Q: How does a small protein grip a surface where aromatic rings, which favor burial, lie among charged side chains that need water or a polar partner? That is the problem at this site on RecU, a Holliday junction resolvase from Eubacteriales.

The target sequence is: MPDPRRQLVGRRSKVSGETFERWISNACEFYLRNGWAHIEKTPEPFHITGKDRDGTVKGYYEKKGQPDYKGILCDGTGIMFEAKHTDGDRIRQNVVTDTQWESLDIYEKFGAHCYVMVSLGLTKFYRVPWATWKKMKELFCHKFMTEQELEPYRLQEKQCTILILEGVELKDENTEDRACGKAQSD

The starting minibinder is: RKPINPEKFDDKFIELAKAEYKKRYGKDPSEKELDEFIMKLMNADPSTPEGKRNRQTLQDLQDAAYPAQ

In silico complex, binder last:
């Protein structure tokens, strides 16, 4: 008999990108309810390019389509990721926009966990480290990742939840290093 | 270092979802009916009253299946 959980995540939807983001949000709520992380979907920023003398503001929204997910793990470490969906069997590097790329670079420099979360057809889900994603041409000789190349980054799904944080390492439960830099070094 | 892992997964989610279906509709679900019900819960739109209820139902089932207290 088919596994209902497999059928559930294997269903196709014409609004697959919005469905993936909803399932990512469900996972974020699961991790918050269980005390592991607080991760929020950020709104699309509005950029001001000018003001008229009467105070009218002119600007534009950043390229639409892909919200950032940003937050903090229970150990105080930052996290940022993008959620990208395709109905195909591969995903292109450029689904991460220039603005998203710059933001991921900044977060990574400050020590945050940075990823691109990937859905292939709402049937398979992956967590790709940002460091791997940006070196895609160097690692794979093209600017996309096939299903086979994504496989080492495969995520599990349990209880209808994509386990987006499985295996992410937390700091030890030593509370004395939560404020400022400690003399301890790895 | 300690990895994030929900250490106490319970495989009871499907049983609990079947029980919730029966509570709502008065009968045991077929496999297709159960799949559709679970998908409705996972896709619940929290901007509507029905969606809010279904989202809460999903969370209640997850919490009941994720380690017994």
């Amino acid at each position: 008999m088919p596994d209902p959980r497999r059928q559930l995540v294997g269903r196709r939807s014409k609004v697959s990108g919005e469905t993936f983001e909803r399932w990512i949000s469900n996972a974020c709520e699961f991790y918050l309810r269980n005390g592991w992380a607080h991760i929020e979907k950020t709104p699309e920023p509005f950029h001001i390019t000018g003001k008229d003398r009467d105070g009218t503001v002119k600007g534009y929204y950043e390229k639409k389509g892909q919200p950032d997910y940003k937050g903090i793990l229970c150990d105080g470490t930052g996290i940022m990721f993008e959620a990208k969906h395709t109905d195909g069997d591969r995903i292109r590097q450029n689904v991460v926009t220039d603005t998203q790329w710059e933001s991921l670079d900044i977060y990574e420099k400050f020590g945050a966990h940075c990823y691109v979360m990937v859905s292939l057809g709402l049937t398979k889900f992956y967590r790709v480290p940002w460091a791997t994603w940006k070196k895609m041409k160097e690692l794979f000789c093209h600017k996309f990742m096939t299903e086979q190349e994504l496989e080492p980054y495969r995520l599990q799904e349990k209880q209808c939840t994509i386990l987006i944080l499985e295996g992410v390492e937390l700091k030890d439960e030593n509370t004395e290093d939560r404020a400022c830099g400690k003399a301890q070094s790895d | 270092r300690k990895p994030i892992n929900p250490e106490k997964f319970d495989d009871k989610f499907i049983e609990l979802a079947k029980a919730e279906y029966k509570k709502r509709y008065g009968k045991d679900p077929s496999e297709k009916e159960l799949d559709e019900f679970i998908m409705k819960l996972m896709n619940a739109d929290p901007s509507t009253p029905e969606g809010k209820r279904n989202r809460q139902t999903l969370q209640d089932l997850q919490d009941a299946a994720y380690p017994a207290q």

A: It has to cover the greasy parts without leaving polar groups stranded. All structures and outcomes here are computed rather than measured, so the predicted effects on binding may not hold. Each variant carries one swap in the binder and is compared with the parent, the best design so far.

Q: What does M to K at position 42, in helix 2, do?

A: The variant is far inferior by the score. The parent's M42 lies against target L8, W23 and C160, and its backbone hydrogen bonds to target N26. With lysine, the binder has no reliable placement. A charge may be hard to accommodate there in this parent's arrangement.

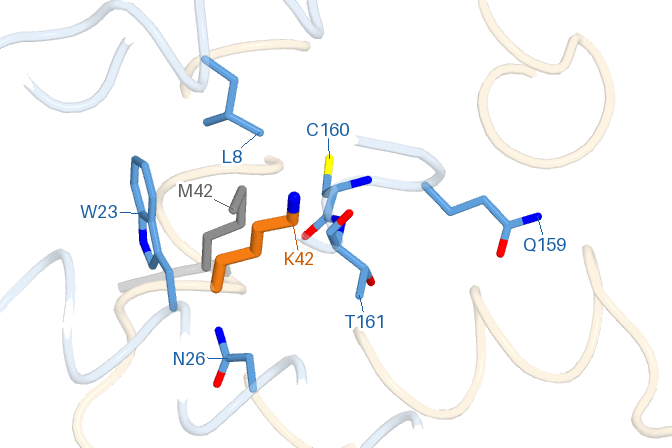
M to K at position 42, overlaid on the parent's pose, with the old side chain gray, the new one orange and target residues, including L8, W23 and C160, blue. These views use one predicted model apiece and draw its polar contacts as dashes; the description keeps to bonds found in a majority of the models.

Q: And Q to L at position 62, in helix 3?

A: By the score, it is far inferior. Binder Q62 hydrogen bonds to target R33, T161 and the backbone of Q159. Leucine is similar in size, but its side chain cannot make such bonds, which may be why no dependable complex emerges.

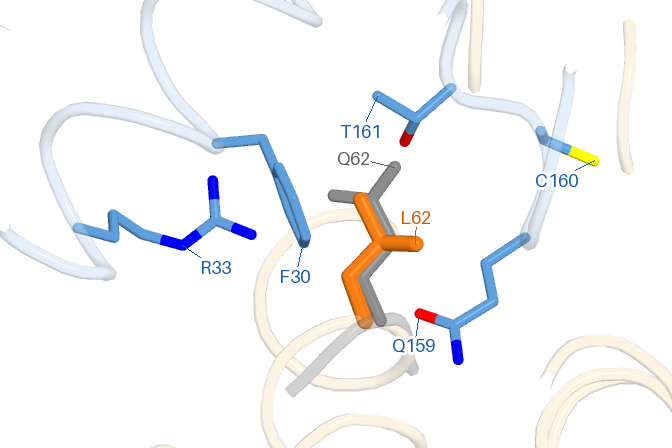
Q to L at position 62, overlaid on the parent's pose near target R33, Q159 and T161.

Q: How about I to L at position 4, in the opening loop?

A: That is far inferior by the score. Binder I4 nestles among target Y31, W36, L165, V168 and L170, pairing its backbone with target G167 and V168. The variant's placement is uncertain. Since leucine is also hydrophobic, the different branching is a plausible cause.

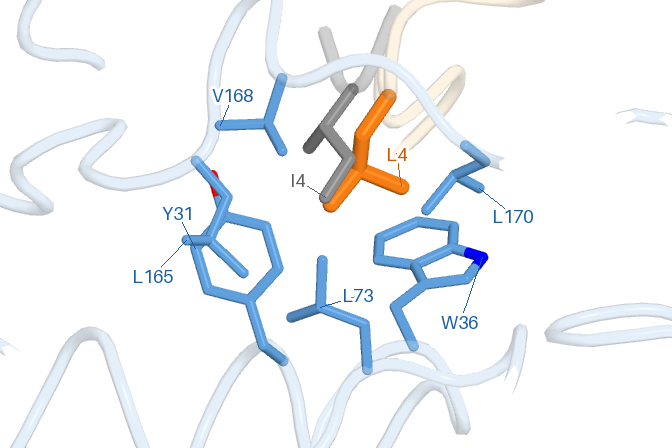
I to L at position 4, among target Y31, W36, L165, V168 and L170.

Q: What comes of I to G at position 14, in helix 1?

A: A far inferior design by the score, with no settled position on the target. Binder I14 rests against target R5. Glycine removes that side chain and may also loosen the helix.

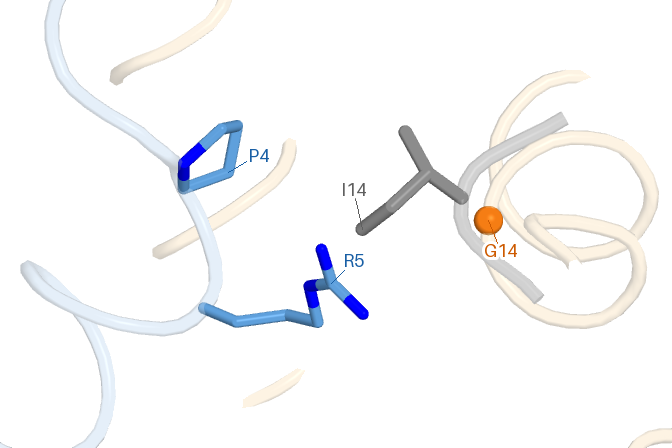
I to G at position 14, overlaid on the parent's pose beside target P4 and R5.

Q: What about I to V at position 38, in helix 2?

A: It too is far inferior by the score. Binder I38 touches target L8, and valine is one carbon smaller. Looser packing is possible, but that contact alone hardly explains why the whole complex becomes uncertain.

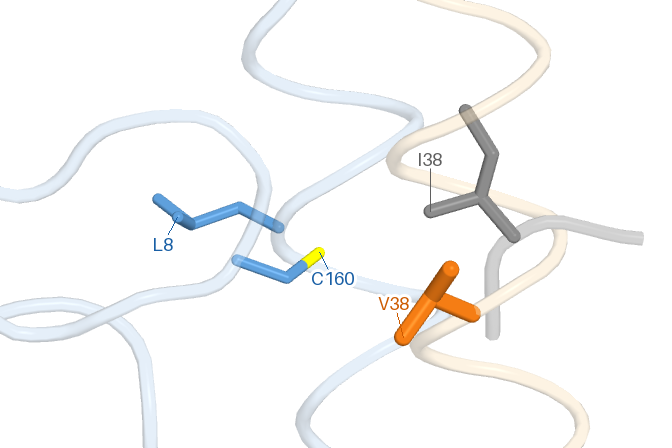
I to V at position 38, with target L8 and C160.

Q: How does R to Q at position 55, in helix 3, fare?

A: The score marks it as far inferior. Binder R55 forms a salt bridge with target E29 while sitting near the like charge of target R22. Neutral glutamine yields no trustworthy pose, suggesting that the attraction is worth more than the repulsion costs.

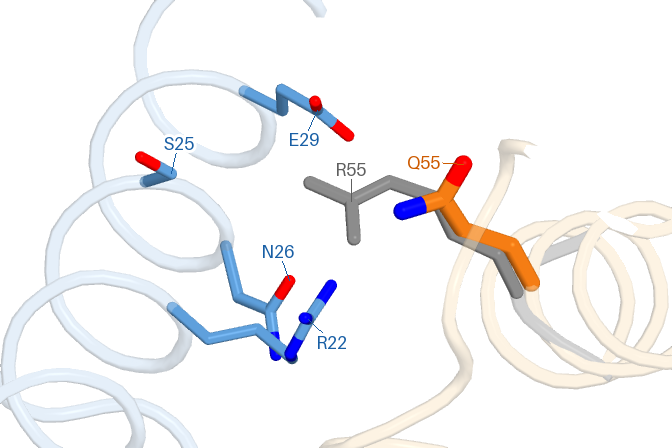
R to Q at position 55, overlaid on the parent's pose near target R22 and E29.

Q: Back in helix 2, what about M to Q at position 42?

A: This variant is far inferior by the score and cannot be placed reliably. Glutamine has roughly methionine's reach, but its amide may be a poor substitute against target L8, W23 and C160 as this parent meets them.

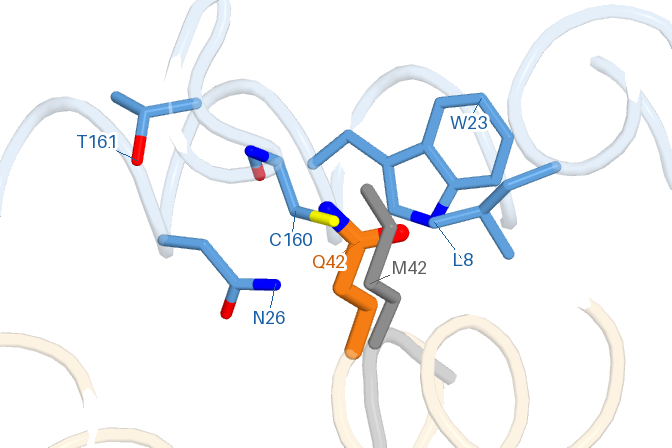
M to Q at position 42, overlaid on the parent's pose near target L8, W23 and C160.

Q: And D to P at position 63, in helix 3?

A: It is inferior by the score. Binder D63 makes a salt bridge with target R33, whereas proline finds no lasting partner. Binder Y66 also loses its contact with target F30, perhaps because proline, lacking a backbone NH, distorts the helix.

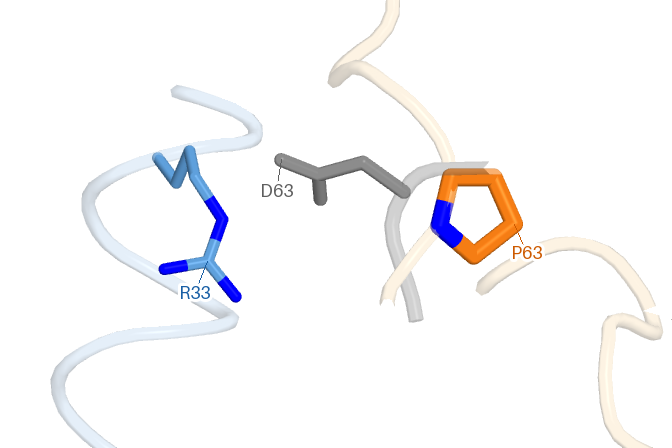
D to P at position 63, beside target R33.

Q: What happens with A to V at position 44, in the loop after helix 2?

A: The result is far inferior by the score, with no convincing pose. Binder A44 hydrogen bonds to target R22 through its backbone, which valine retains, so the contacts offer no direct explanation. A branched side chain might alter the loop's shape.

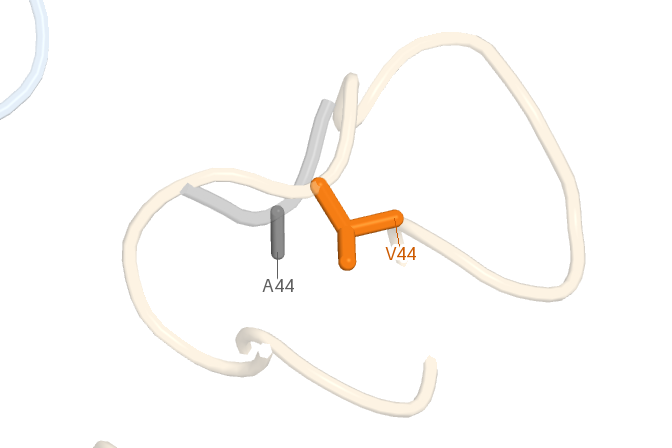
A to V at position 44, overlaid on the parent's pose, with no target residue near enough to draw.

Q: How about P to K at position 3, in the opening loop?

A: By the score, far inferior. Binder P3 sits against target G167, between binder K2 and I4, which both pair with the target's backbone. Lysine leaves the docking uncertain, possibly because proline's stiffness helps align that stretch.

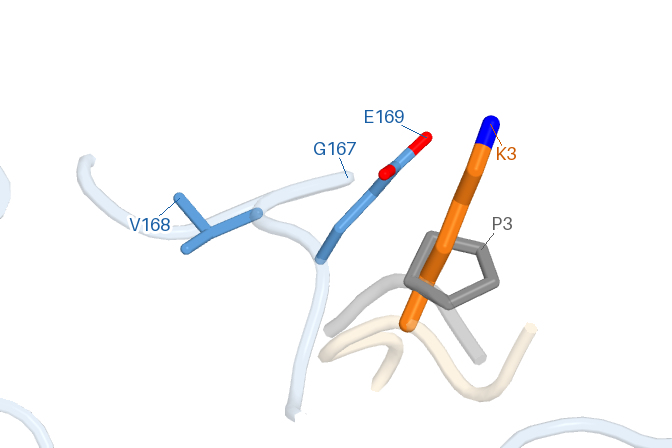
P to K at position 3, with target G167, V168 and E169.

Q: What does D to Y at position 10, in helix 1, give?

A: A variant that is inferior by the score. Binder D10 has a backbone hydrogen bond to target Q159; tyrosine instead lies against target Q156, K158, C160 and L163. The binder shifts and its Y66 gains a hydrogen bond to target W36, but its K2 and I4 lose backbone pairing with target L170 and V168, and its P3 leaves target G167. Those losses may outweigh the new packing.

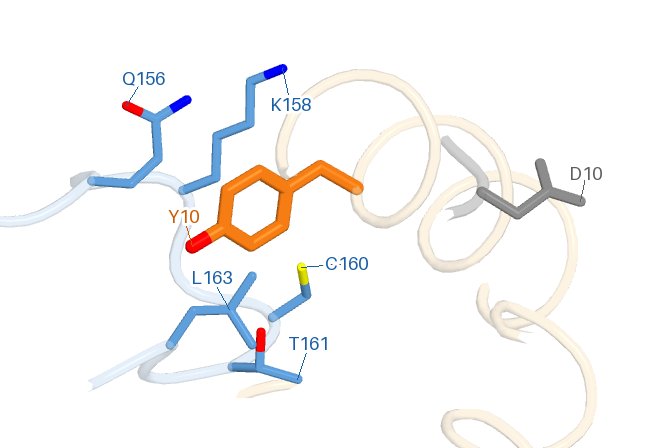
D to Y at position 10, with the parent overlaid on the new pose near target Q156, K158, C160 and L163.

Q: And R to F at position 55, in helix 3?

A: That swap is far inferior by the score, and the binder's position is unresolved. Like glutamine, phenylalanine cannot form a salt bridge with target E29, which supports the inference that positive charge matters here.

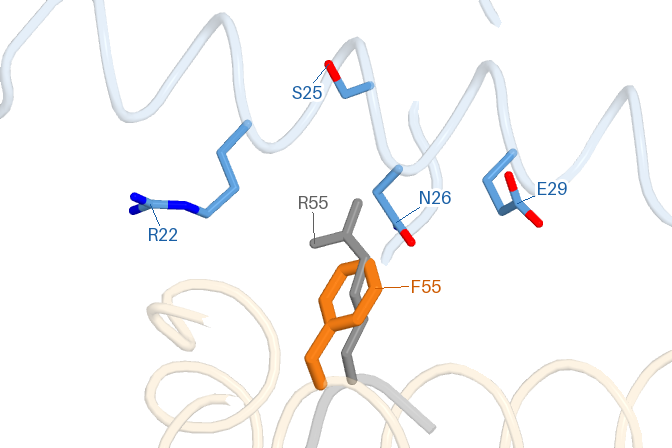
R to F at position 55, with target R22, N26 and E29.

Q: What about D to E at position 10, in helix 1?

A: It is superior by the score and becomes the parent. Where aspartate offers a backbone hydrogen bond to target Q159, glutamate lies along target K158 and forms a salt bridge with it. The extra methylene probably brings the charge within reach. Elsewhere, binder I4 loses contact with target Y31 and V168, and binder R55 is no longer close to target R22.

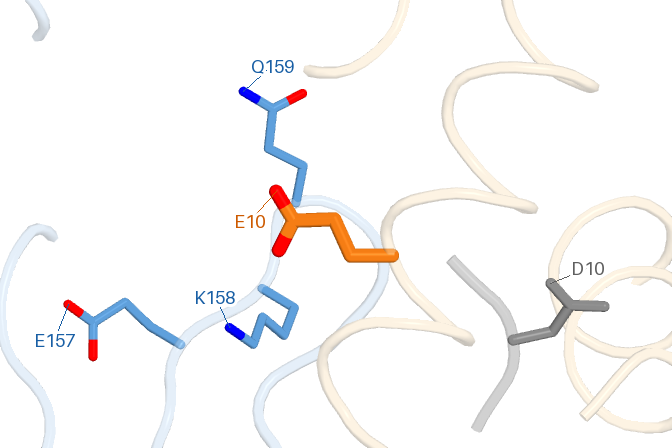
D to E at position 10, with the earlier binder overlaid on the new pose near target E157, K158 and Q159.

Q: With binder E10 carried forward, how does F to Y at position 9, in helix 1, fare?

A: It is far inferior by the score. In this parent, binder F9 presses against target F30 and C160, while tyrosine only grazes target Q159. Binder E10 gains a hydrogen bond to the backbone of target Q159, but the added hydroxyl seems ill suited to the nonpolar patch.

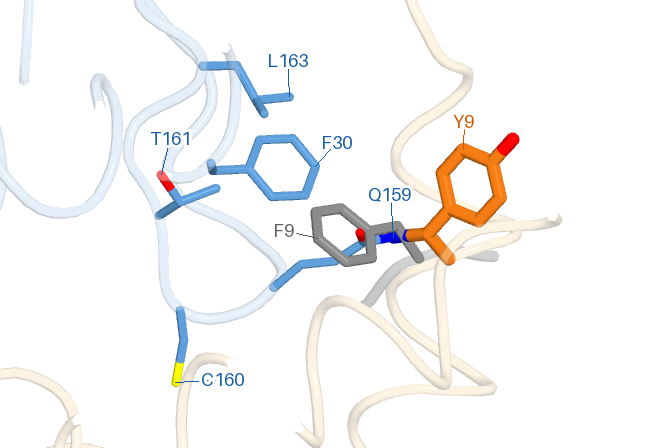
F to Y at position 9, with target F30, Q159 and C160.

Q: What follows from M to Y at position 39, in helix 2?

A: The score rates it far inferior. The parent's M39 contacts target R11 and W23; tyrosine keeps only W23, and the binder moves. A rigid ring may not fit where a flexible chain does.

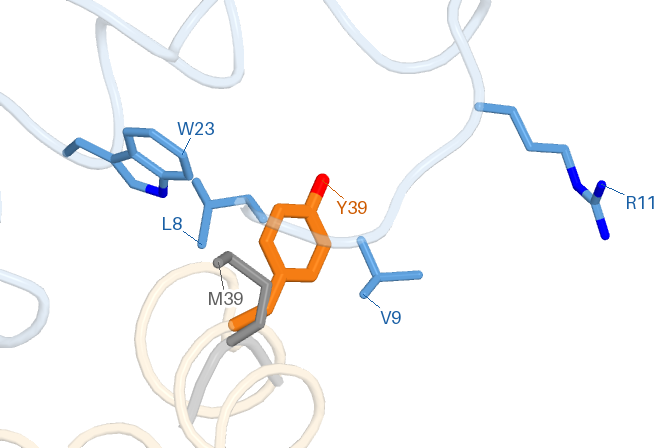
M to Y at position 39, with target L8, R11 and W23.

Q: And M to K at position 39?

A: That one is inferior by the score. Lysine keeps neither of methionine's contacts and makes no consistent new one. It is flexible, but its charge may be unwelcome near target R11.

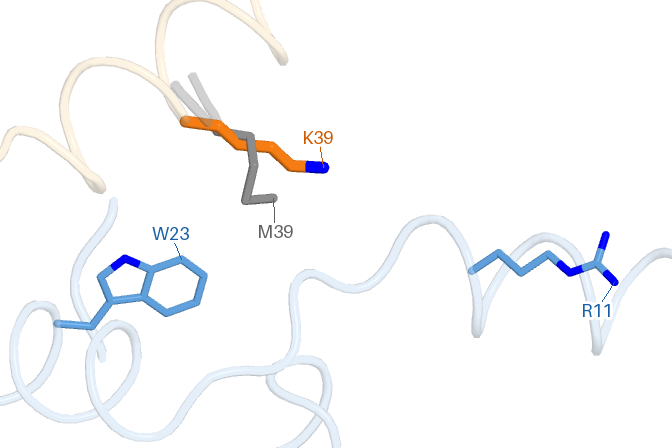
M to K at position 39, with target R11 and W23.

Q: How about P to A at position 6, in helix 1?

A: By the score, the variant is inferior. The parent's P6 touches target Q156 and L163. Alanine keeps target Q156 but trades L163 for K158 as the binder repositions. Proline's ring may supply useful nonpolar contact or steady the start of the helix.

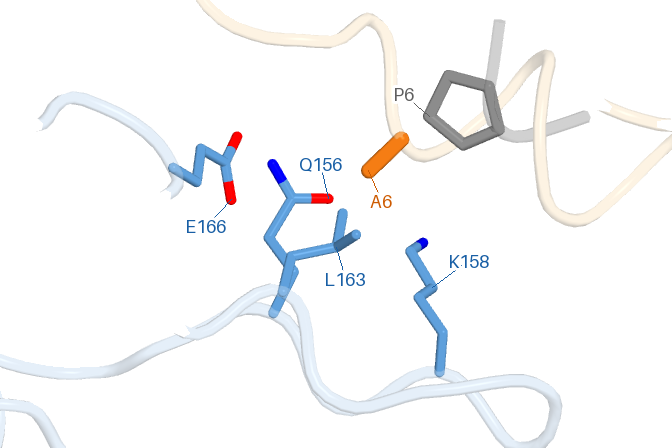
P to A at position 6, with target Q156, K158 and L163.

Q: What does M to K at position 42, in helix 2, do in this parent?

A: It is far superior by the score and becomes the parent. Binder M42 contacts target W23 and C160, with a backbone hydrogen bond to target N26; lysine keeps only W23. The pose shifts, and binder E10 now lies against target Q159 and hydrogen bonds to the backbones of target Q159 and C160. The same swap is far inferior with binder D10, so its effect depends on position 10. Lysine may favor a pose that only the longer glutamate can anchor.

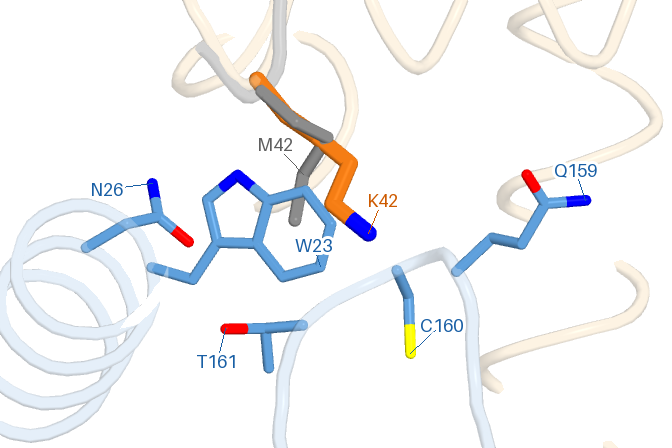
M to K at position 42, with target W23, N26, Q159 and C160.

Q: Which design is best overall?

A: The one combining D to E at position 10 with M to K at position 42. It is far superior to the start by the score, and its interface is predicted with confidence.

Its sequence is: RKPINPEKFEDKFIELAKAEYKKRYGKDPSEKELDEFIMKLKNADPSTPEGKRNRQTLQDLQDAAYPAQ

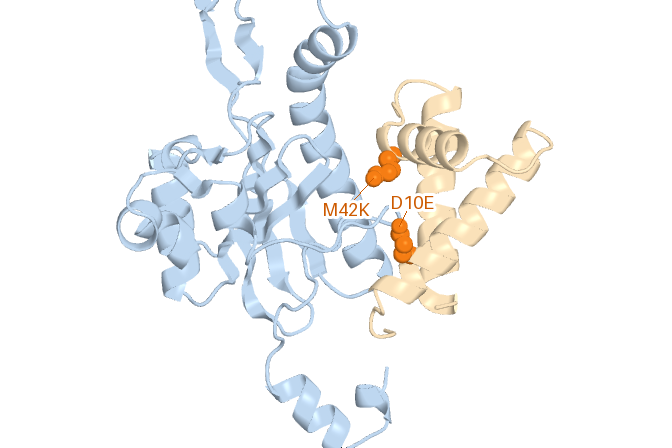
The whole final complex, with the target pale blue, the binder pale orange and the side chains that differ from the start as orange spheres.

Q: So what does this target want from a binder?

A: The predictions favor nonpolar packing held in register by polar anchors. In helix 1, that means glutamate at 10 to reach the target loop from K158 to C160, phenylalanine at 9 against target F30, C160 and L163, and proline at 6. In helix 2, they favor methionine at 39 and lysine at 42 against target W23, though that lysine helps only alongside binder E10.

In helix 3, they favor arginine at 55 for target E29, glutamine at 62 for hydrogen bonds to target N26, R33 and the C160 backbone, and aspartate at 63 for target R33 and N34. Binder Y66 also covers target F30, though no swap tests it.

They disfavor tyrosine at 9, 10 or 39, lysine at 39, and removing the charge or hydrogen bonding of the helix 3 anchors. In the starting design, they also favor keeping binder P3, I4, I14, I38 and A44, some even against conservative swaps. Each such preference belongs to the parent in which it appears, and can reverse when another position changes.